User: What surface of Immediate-early protein 2 does this antibody Fv cover?

Target: MSLFRVERAVPLAPEEVWRRLTDWPAHGRQVPLTRTRVLTPGPNGAGVRFTARTGIGRLSFDDPMEVVRWEPPAAGRPGVCRLEKSGRVVRGWAVVEVTSAPGGGSRVVWTEELSLRGLPRAFDPVLGAAGRFLFGRAVDGLLREG

Starting binder: VH: QVQLQESGPGLVKPSETLSLTCTVSGFSVSSYVLHWVRQAPGKGLEWLGVIYFNGGTYYNTPFTSRLTISVDTSKNQFSLKLSSVTAADTAVYYCARTRRGYLDHWGQGTLVTVSS VL: EIVLTQSPDFQSVTPKEKVTITCRASQSVDTFLHWYQQKPDQSPKLLIKHADTLLSGIPSRFSGSGSGTDFTLTINSLEAEDAATYYCQQSKSRLRTFGQGTKLEIK

Computed backbone of the complex, before any changes:
Amino acid sequence: MSLFRVERAVPLAPEEVWRRLTDWPAHGRQVPLTRTRVLTPGPNGAGVRFTARTGIGRLSFDDPMEVVRWEPPAAGRPGVCRLEKSGRVVRGWAVVEVTSAPGGGSRVVWTEELSLRGLPRAFDPVLGAAGRFLFGRAVDGLLREG
Amino acid sequence: QVQLQESGPGLVKPSETLSLTCTVSGFSVSSYVLHWVRQAPGKGLEWLGVIYFNGGTYYNTPFTSRLTISVDTSKNQFSLKLSSVTAADTAVYYCARTRRGYLDHWGQGTLVTVSS
Amino acid sequence: EIVLTQSPDFQSVTPKEKVTITCRASQSVDTFLHWYQQKPDQSPKLLIKHADTLLSGIPSRFSGSGSGTDFTLTINSLEAEDAATYYCQQSKSRLRTFGQGTKLEIK
């Protein structure tokens, strides 16, 4: 039930931004103590399931996701990807949008709503702030890498 | 408030195409993962196929050559076409939706009989 | 294809008894397994999502457990209204599958 939004303008072409942001294994490298594993064989796209596991040993939890919307960017068309989160701990959705910027480069908008099982809703603002901070850093890391 | 309702002919002749429409309210067809499931009389549930947001489809293996699932966002509907039907295709047909893998809302079902 | 095999296919039970229905997957589905109840002449109704999470409005006598390949639906004190057919369904694969169903009848 916590909503956050990360927005960036970057000098990369929309297709390259898309490639980096949808490289699901690379996301795990941007978040401390996190490993990402793709569960669905075959090409990336709708129906791909992956999970991010965060923690050390038995003190860990999974954030499994499924790609439910997959529209790669093309000339005159924005890139849009939607993930649905279906774990026991983390629930919600994420939408990433990649558009051309008027002066060149790309505009990225990552919007996410999530809840943690067992966390009182009074903590939703804290969860939102933490999510915005961590995902902002993850997005920056993905887009900085060559 | 969320509703799905199947519609179409209740009787289809062998070798023809079975065509059904699911009309939904309370949500947009472009915002959910949409399924067709059927149940032959006295039998279990048989998953037919799925359509993801904006068009990716996957069909149960026996139906890959005969089944088409499509969406019409302007009418807030999605549809099923099953070609070359036989008596074995007589069933109650359900539409259903999901976002996280489980089918949280189902239509009421419509019986389609394949008979001469 | 992930095959789900339920056991038993059919069971005639007395009210107040504990009933256990199993679902075995031919390969791991992690926790992406869901349980449905279908009463005669009705659409299926979701009872339990993600192996163990009861939906709102479902009586607490229903519970689910398991992960990987072996899953269980339990009804701790059966009521007459629980006469129905129960199905498991996996959502790990793009190609969804249902178990063959378990029919419970009440004496």
């Amino acid at each position: 039930m916590s909503l956050f939004r990360v927005e960036r303008a970057v000098p990369l072409a929309p297709e390259e931004v898309w490639r980096r942001l949808t490289d699901w294994p690379a996301h795990g490298r941007q978040v401390p103590l996190t490993r990402t594993r793709v569960l669905t064989p075959g090409p990336n796209g709708a129906g791909v399931r992956f999970t991010a596991r965060t923690g050390i040993g038995r003190l860990s939890f999974d954030d499994p996701m499924e790609v439910v919307r997959w529209e790669p960017p093309a000339a005159g068309r924005p890139g849009v990807c939607r993930l649905e989160k279906s774990g026991r701990v983390v629930r919600g959705w994420a939408v990433v949008e990649v558009t051309s910027a008027p002066g060149g480069g790309s505009r990225v908008v990552w919007t996410e709503e999530l809840s943690l099982r067992g966390l009182p809703r009074a903590f939703d603002p804290v969860l939102g702030a933490a999510g915005r901070f961590l995902f902002g850093r993850a997005v920056d890391g993905l887009l900085r890498e060559g | 408030q969320v509703q799905l309702q199947e519609s179409g002919p209740g009787l289809v002749k062998p070798s023809e195409t079975l065509s059904l429409t699911c009309t939904v309210s309370g949500f947009s067809v472009s915002s959910y993962v949409l399924h067709w499931v059927r149940q032959a009389p006295g039998k279990g549930l048989e998953w037919l196929g799925v359509i993801y947001f904006n068009g990716g489809t996957y069909y149960n293996t026996p139906f890959t050559s005969r089944l088409t699932i499509s969406v019409d966002t302007s009418k807030n509907q999605f549809s099923l076409k099953l070609s070359s039907v036989t008596a074995a295709d007589t069933a109650v047909y359900y539409c259903a939706r999901t976002r996280r893998g489980y089918l949280d809302h189902w239509g009421q079902g419509t019986l389609v009989t394949v008979s001469s | 294809e992930i095959v789900l095999t339920q056991s038993p296919d059919f069971q005639s039970v007395t009210p107040k008894e504990k009933v256990t229905i199993t679902c075995r997957a031919s390969q791991s589905v992690d926790t992406f397994l869901h349980w449905y109840q279908q009463k005669p002449d009705q659409s299926p109704k979701l009872l339990i999502k993600h192996a163990d999470t009861l939906l709102s409005g479902i009586p607490s006598r229903f519970s689910g457990s398991g992960s990987g390949t072996d899953f269980t639906l339990t009804i701790n004190s059966l009521e007459a209204e629980d006469a129905a057919t129960y199905y498991c369904q996996q959502s790990k694969s793009r190609l969804r599958t249902f178990g063959q169903g378990t029919k419970l009848e009440i004496k």

Reply: It covers strands bearing Arg49, Glu66, Val68 and Glu84, plus loops around Ala46 and Arg88. Structures and outcomes alike are computed, with each effect drawn from comparing predicted interfaces rather than from measurement. Binder residues carry HC or LC for heavy or light chain, and unprefixed residues are the target's. Numbering is sequential along each chain. The reference is the best design so far.

User: Is HC Arg99Asn/LC Ser91Asp a downgrade from the start?

Reply: No, it is predicted to be essentially a lateral move. In CDR-H3, HC Asn99 still touches Glu84 but gives up both a salt bridge to it and a like-charge encounter with Arg82. In CDR-L3, LC Asp91 keeps a backbone hydrogen bond to Arg49 and adds a salt bridge. These effects may cancel, and the start remains the reference.

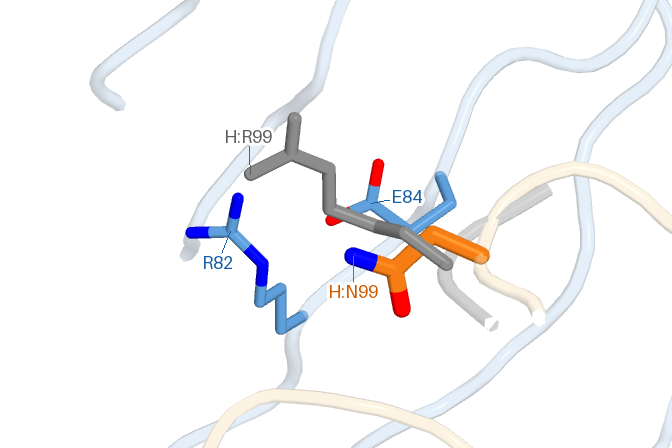
HC Arg99Asn beside Arg82 and Glu84, with the old side chain gray, the new one orange and target residues blue. The close-ups each come from a single predicted structure, whose polar contacts are dashed; only those that persist from model to model count as bonds in the text.

User: Is LC Phe32Leu/LC Arg96Pro a gain, a loss or neutral?

Reply: A predicted loss. In the reference, LC Phe32 in CDR-L1 rests against Arg49 and Pro64, while LC Arg96 in CDR-L3 pairs with Glu66. Proline cannot keep that salt bridge, but the mutant has no reliable structure, and neither mutation can be singled out.

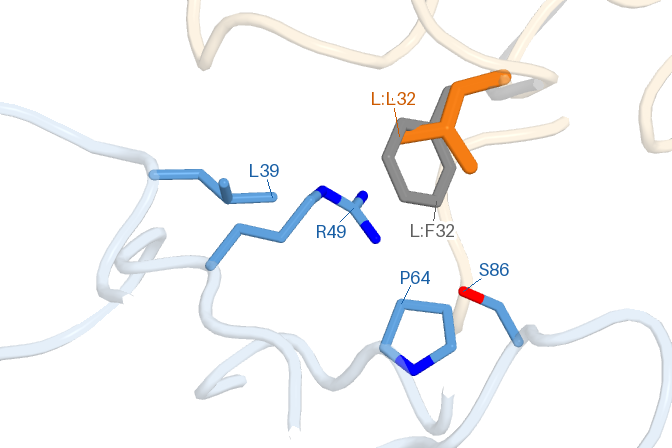
LC Phe32Leu near Arg49 and Pro64, overlaid on the reference pose.

User: Does LC Phe32Lys reduce binding?

Reply: Yes, it reduces predicted binding. The mutant's placement is uncertain, but lysine replaces a packing ring with a positive charge that Arg49 may repel.

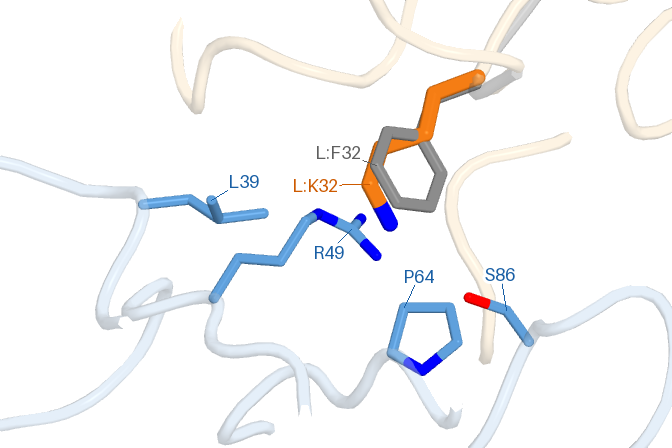
LC Phe32Lys near Arg49 and Pro64, overlaid on the reference pose.

User: Is HC Tyr58Asn/HC Arg99Glu neutral?

Reply: No, it is computed to be detrimental. HC Tyr58 in CDR-H2 normally hydrogen-bonds to the Ala46 backbone. Asparagine may fall short of it, and HC Glu99 may repel Glu84, though no dependable model confirms either.

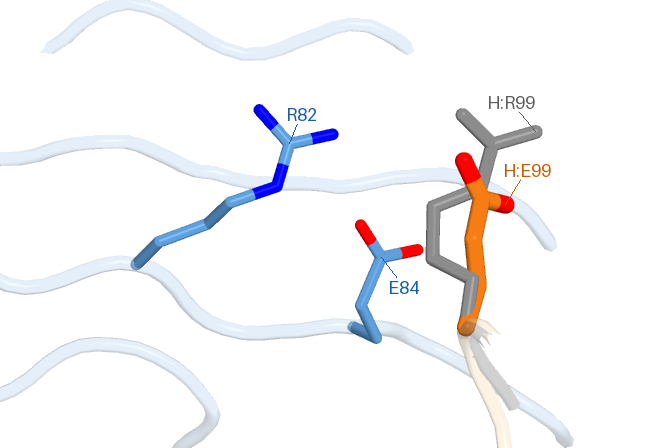
HC Arg99Glu near Arg82 and Glu84, overlaid on the reference pose.

User: How would binding shift with HC Phe53Leu?

Reply: It is predicted to strengthen greatly, making this the new reference. This CDR-H2 position keeps its backbone hydrogen bond with Val68 and its packing against Val68 and Arg69, but leaves Arg82. HC Asn54 gains a bond to the Trp70 backbone, and LC Lys92 reaches Leu39. HC Arg99 no longer sits close to Arg82, while HC Arg100 loses its Glu84 salt bridge. The smaller side chain may let the loops settle better.

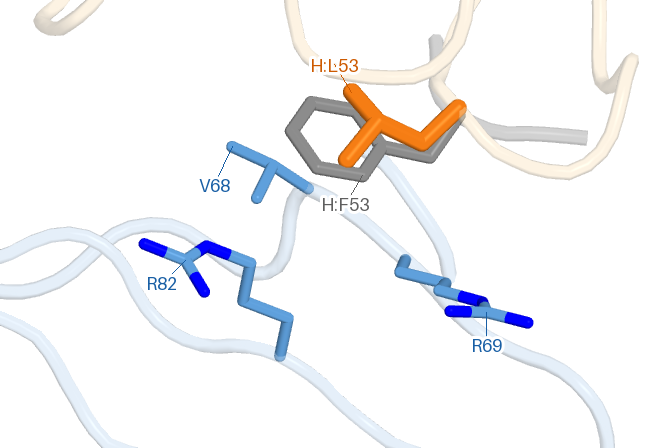
HC Phe53Leu with Val68, Arg69 and Arg82.

User: Should HC Asn54Leu/LC Phe32Leu/LC Arg94Leu count as a downgrade?

Reply: Yes, a large predicted one, with no trustworthy pose. Leucine side chains cannot reproduce the hydrogen bonds from HC Asn54 in CDR-H2 to the Trp70 backbone, or from LC Arg94 in CDR-L3 to the Pro43 and Ala46 backbones. Losing the LC Phe32 ring may also contribute.

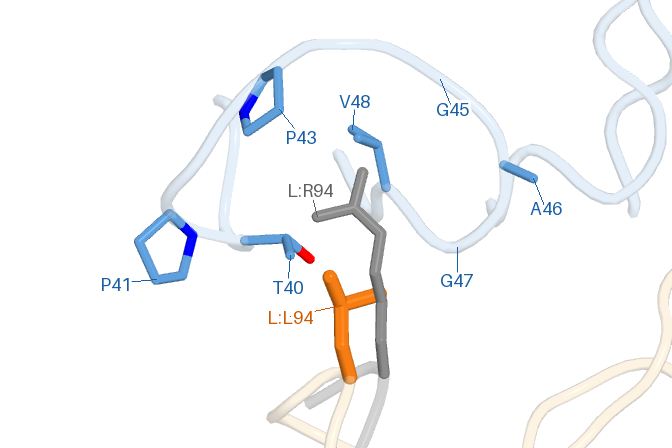
LC Arg94Leu near Pro43, Ala46 and Gly47, overlaid on the reference pose.

User: How would you label HC Leu53Trp/HC Arg99Tyr/LC Lys49Gln: gain, loss or neutral?

Reply: A large computed loss, and the new contacts are uncertain. In the reference, HC Arg99 only grazes Glu84, and framework LC Lys49 lies near the like-charged Arg91. Neither looks valuable, so tryptophan crowding Val68 and Arg69 is a plausible but unproven cause.

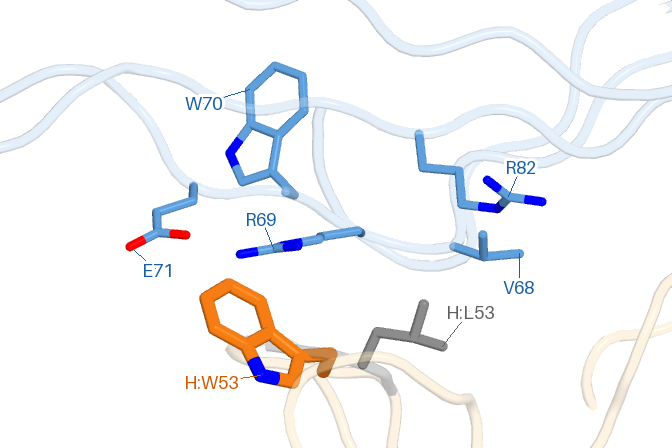
HC Leu53Trp with Val68, Arg69 and Arg82.

User: Does HC Tyr52Gln weaken binding?

Reply: Yes, predicted binding falls sharply. HC Tyr52 in CDR-H2 lies against Ala46, Gly47, Glu66 and Val68 and hydrogen-bonds to Glu66. The mutant cannot be placed reliably, but glutamine probably lacks the breadth to cover that patch.

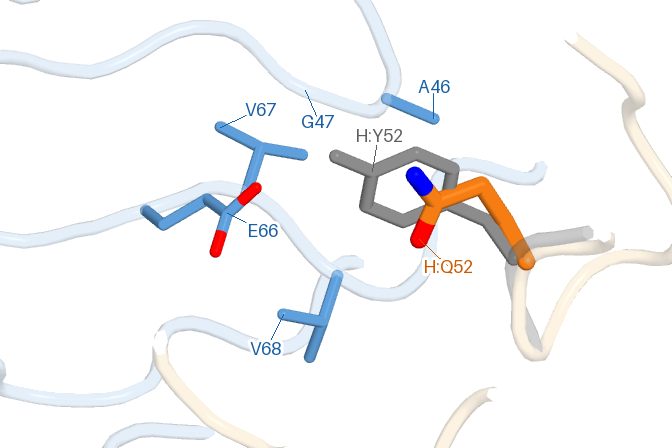
HC Tyr52Gln near Glu66 and Val68, overlaid on the reference pose.

User: Is HC Arg100Ser/LC Phe32Leu/LC Lys92Ser a neutral change?

Reply: No, it is predicted to be beneficial, and all three mutations enter the reference. In CDR-H3, HC Ser100 trades contacts with Lys85 and Ser86 for a hydrogen bond to Glu66. In CDR-L3, LC Ser92 leaves Leu39 and bonds to Arg49, which LC Ser91 releases. LC Leu32 retains only Arg49 packing. The serines may suit these charged strand residues, but no mutation earns the credit alone.

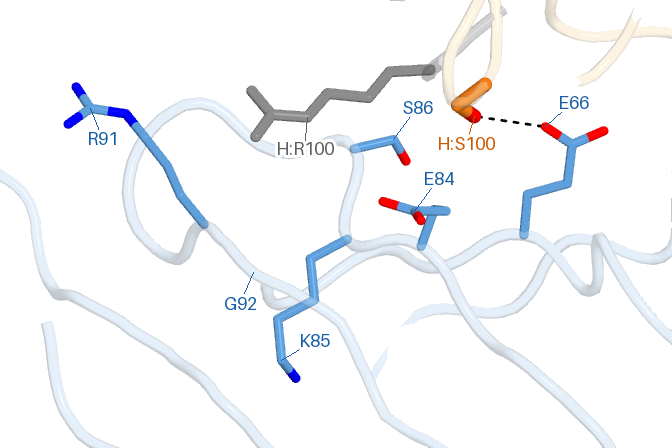
HC Arg100Ser with Glu66, Lys85 and Ser86.

User: What would HC Asn54Ser/LC Arg94Leu do to binding?

Reply: It is expected to weaken it greatly. HC Ser54 bonds to Glu71 instead of the Trp70 backbone. LC Leu94 still touches Gly47 but loses the bonds to Pro43 and Ala46, suggesting that these backbone anchors matter.

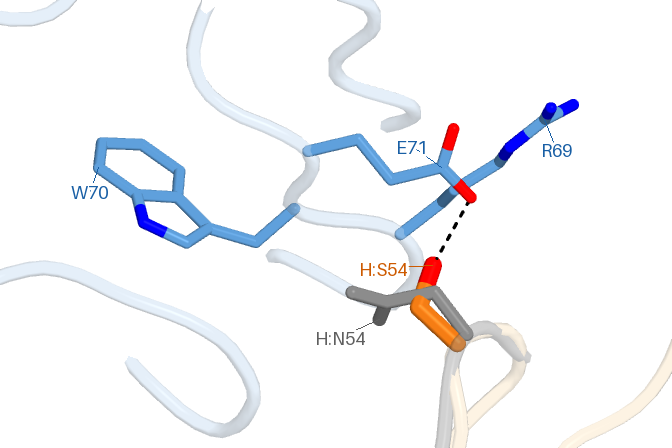
HC Asn54Ser with Arg69, Trp70 and Glu71.

User: Is HC Tyr52Leu a step down from the reference?

Reply: Yes, a steep one in the prediction, which finds no convincing arrangement. Leucine is hydrophobic but cannot hydrogen-bond to Glu66. Since glutamine also fails, the site seems to need tyrosine's ring, its hydroxyl or both.

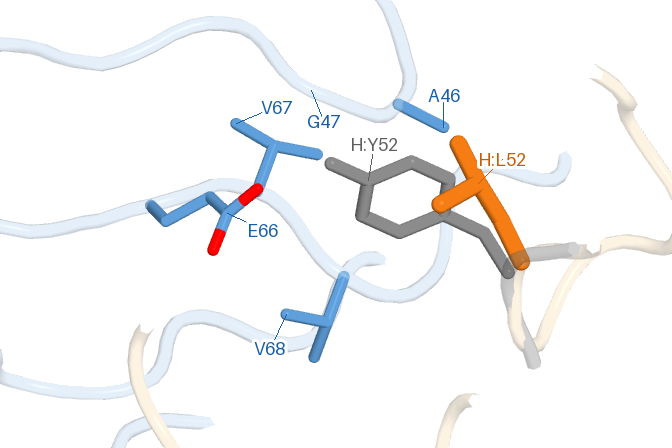
HC Tyr52Leu near Glu66 and Val68, overlaid on the reference pose.

User: Gain, loss or neutral for HC Ser100Tyr/LC His50Tyr/LC Asp52Tyr?

Reply: A large modelled loss. HC Tyr100 abandons Glu66 for Lys85 and Ser86. In CDR-L2, LC Tyr50 bonds to Arg49 and Ser86, replacing histidine's bond to the Ser86 backbone, and LC Tyr52 touches Arg88 without the former salt bridge. LC Ser92 also loses Arg49. These losses apparently outweigh the gains, including a salt bridge from LC Asp30 to Arg37.

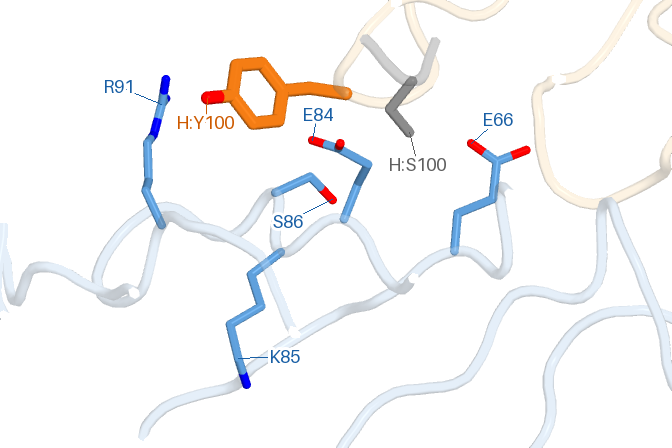
HC Ser100Tyr with Glu66, Lys85 and Ser86.

User: Does HC Asn54Val/HC Arg99Tyr reduce binding?

Reply: Yes, the predicted drop is large. Valine cannot supply the side-chain bond to Trp70, and tyrosine may fit poorly where arginine meets Glu84. Without a reliable structure, the cause stays unresolved.

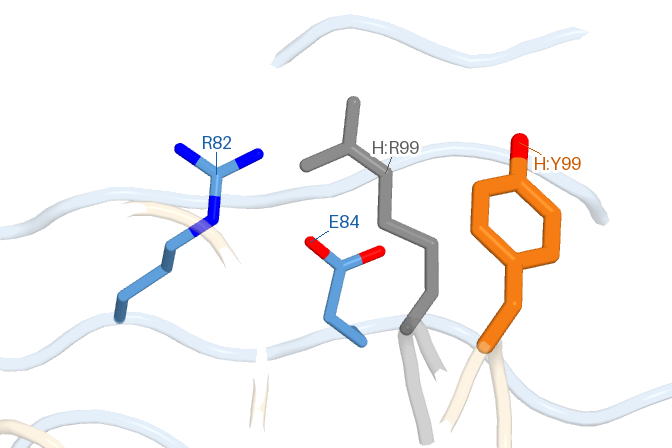
HC Arg99Tyr near Arg82 and Glu84, overlaid on the reference pose.

User: Is LC Thr31Tyr/LC His50Leu neutral?

Reply: Yes, it is predicted to be neutral, so the reference stays. LC Tyr31 in CDR-L1 touches Arg88 as threonine does. LC Leu50 keeps Arg88 and exchanges the Ser86 contacts for Gly87 packing, suggesting that histidine's hydrogen bond is dispensable.

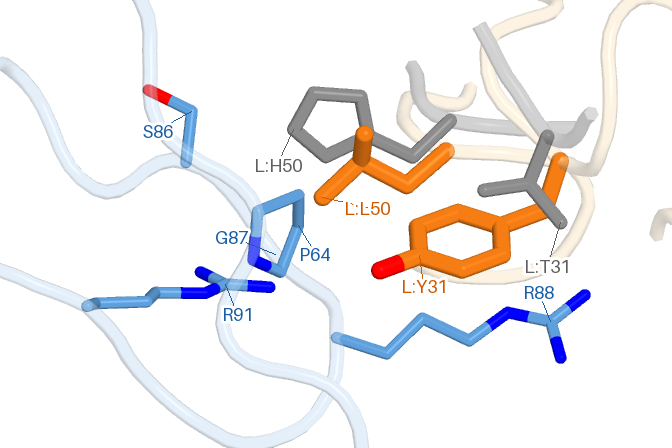
LC Thr31Tyr/LC His50Leu with Ser86, Gly87 and Arg88.

User: How would binding respond to HC Arg99Lys/HC Ser100Thr/LC Thr31Leu?

Reply: It is expected to hold about steady, leaving the reference unchanged. HC Lys99 preserves the positive charge near Arg82 and Glu84, and LC Leu31 still meets Arg88. HC Thr100 keeps the Glu66 bond while adding packing against Glu84 and Ser86. The chemistry is largely conserved.

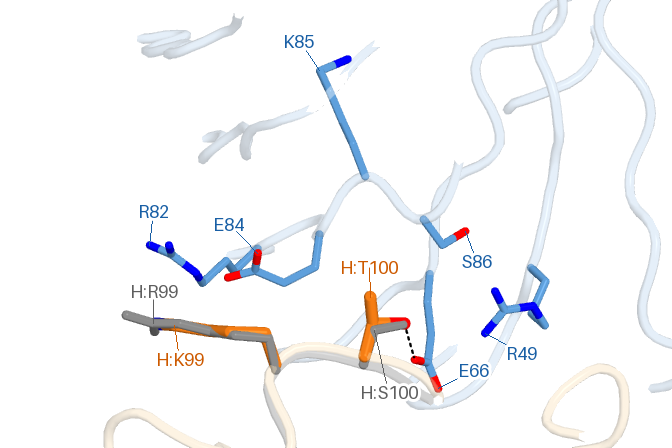
HC Arg99Lys/HC Ser100Thr with Glu66, Arg82 and Glu84.

User: Would HC Asn54Trp/HC Ser100Lys be a downgrade?

Reply: Yes, a severe computed one. Bulky side chains replace small ones bonded to Trp70 and Glu66. Crowding is plausible, but the mutant's geometry is too uncertain to tell.

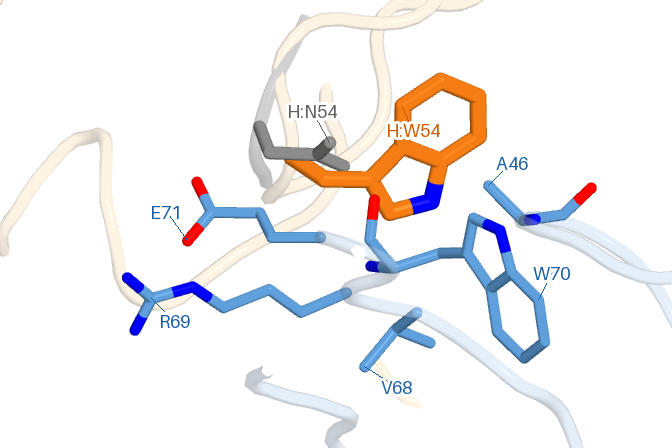
HC Asn54Trp near Arg69, Trp70 and Glu71, overlaid on the reference pose.

User: Is HC Asn54Tyr/LC Leu32Phe a gain, a loss or neutral?

Reply: A predicted gain, and it becomes the reference. HC Tyr54 gives up the Trp70 bond and lies against Arg69 and Glu71, so that bond is not essential. The restored LC Phe32 covers Leu39 and Pro64 as well as Arg49. LC Ser91 takes over the Arg49 bonds from LC Ser92, and HC Tyr58 adds Ala46 packing. Broader aromatic contact may explain the gain, though neither mutation is tested alone.

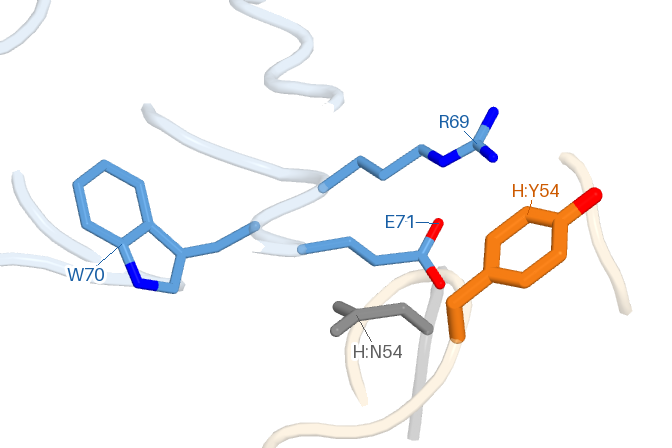
HC Asn54Tyr with Arg69, Trp70 and Glu71.

User: Which design ranks highest overall?

Reply: The one carrying HC Phe53Leu/HC Asn54Tyr/HC Arg100Ser/LC Lys92Ser, which has a confidently modelled interface and is predicted to bind far better than the start.

Final binder: VH: QVQLQESGPGLVKPSETLSLTCTVSGFSVSSYVLHWVRQAPGKGLEWLGVIYLYGGTYYNTPFTSRLTISVDTSKNQFSLKLSSVTAADTAVYYCARTRSGYLDHWGQGTLVTVSS VL: EIVLTQSPDFQSVTPKEKVTITCRASQSVDTFLHWYQQKPDQSPKLLIKHADTLLSGIPSRFSGSGSGTDFTLTINSLEAEDAATYYCQQSSSRLRTFGQGTKLEIK

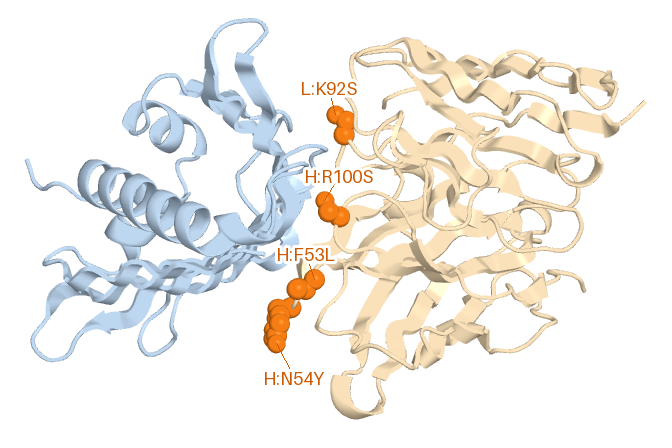
The final complex, with the target pale blue, the binder pale orange and side chains that differ from the start as orange spheres.

User: What does this target want from a binder?

Reply: Most clearly, the predictions favor HC Tyr52 over Glu66 and Val68, with leucine rather than an aromatic residue at HC 53. Evidence from combined mutations supports tyrosine at HC 54, a small hydroxyl side chain at HC 100 for Glu66, and LC Phe32 against Arg49. It also favors keeping HC Tyr58 and LC Arg94 on the Ala46 loop, and the salt bridges from LC Arg96 to Glu66 and LC Asp52 to Arg88.

LC 31 and LC 50 appear more tolerant. The predictions argue against replacing HC Tyr52 or putting lysine at LC 32, and less certainly against leucine at LC 94, glutamate or tyrosine at HC 99, and bulk at HC 100.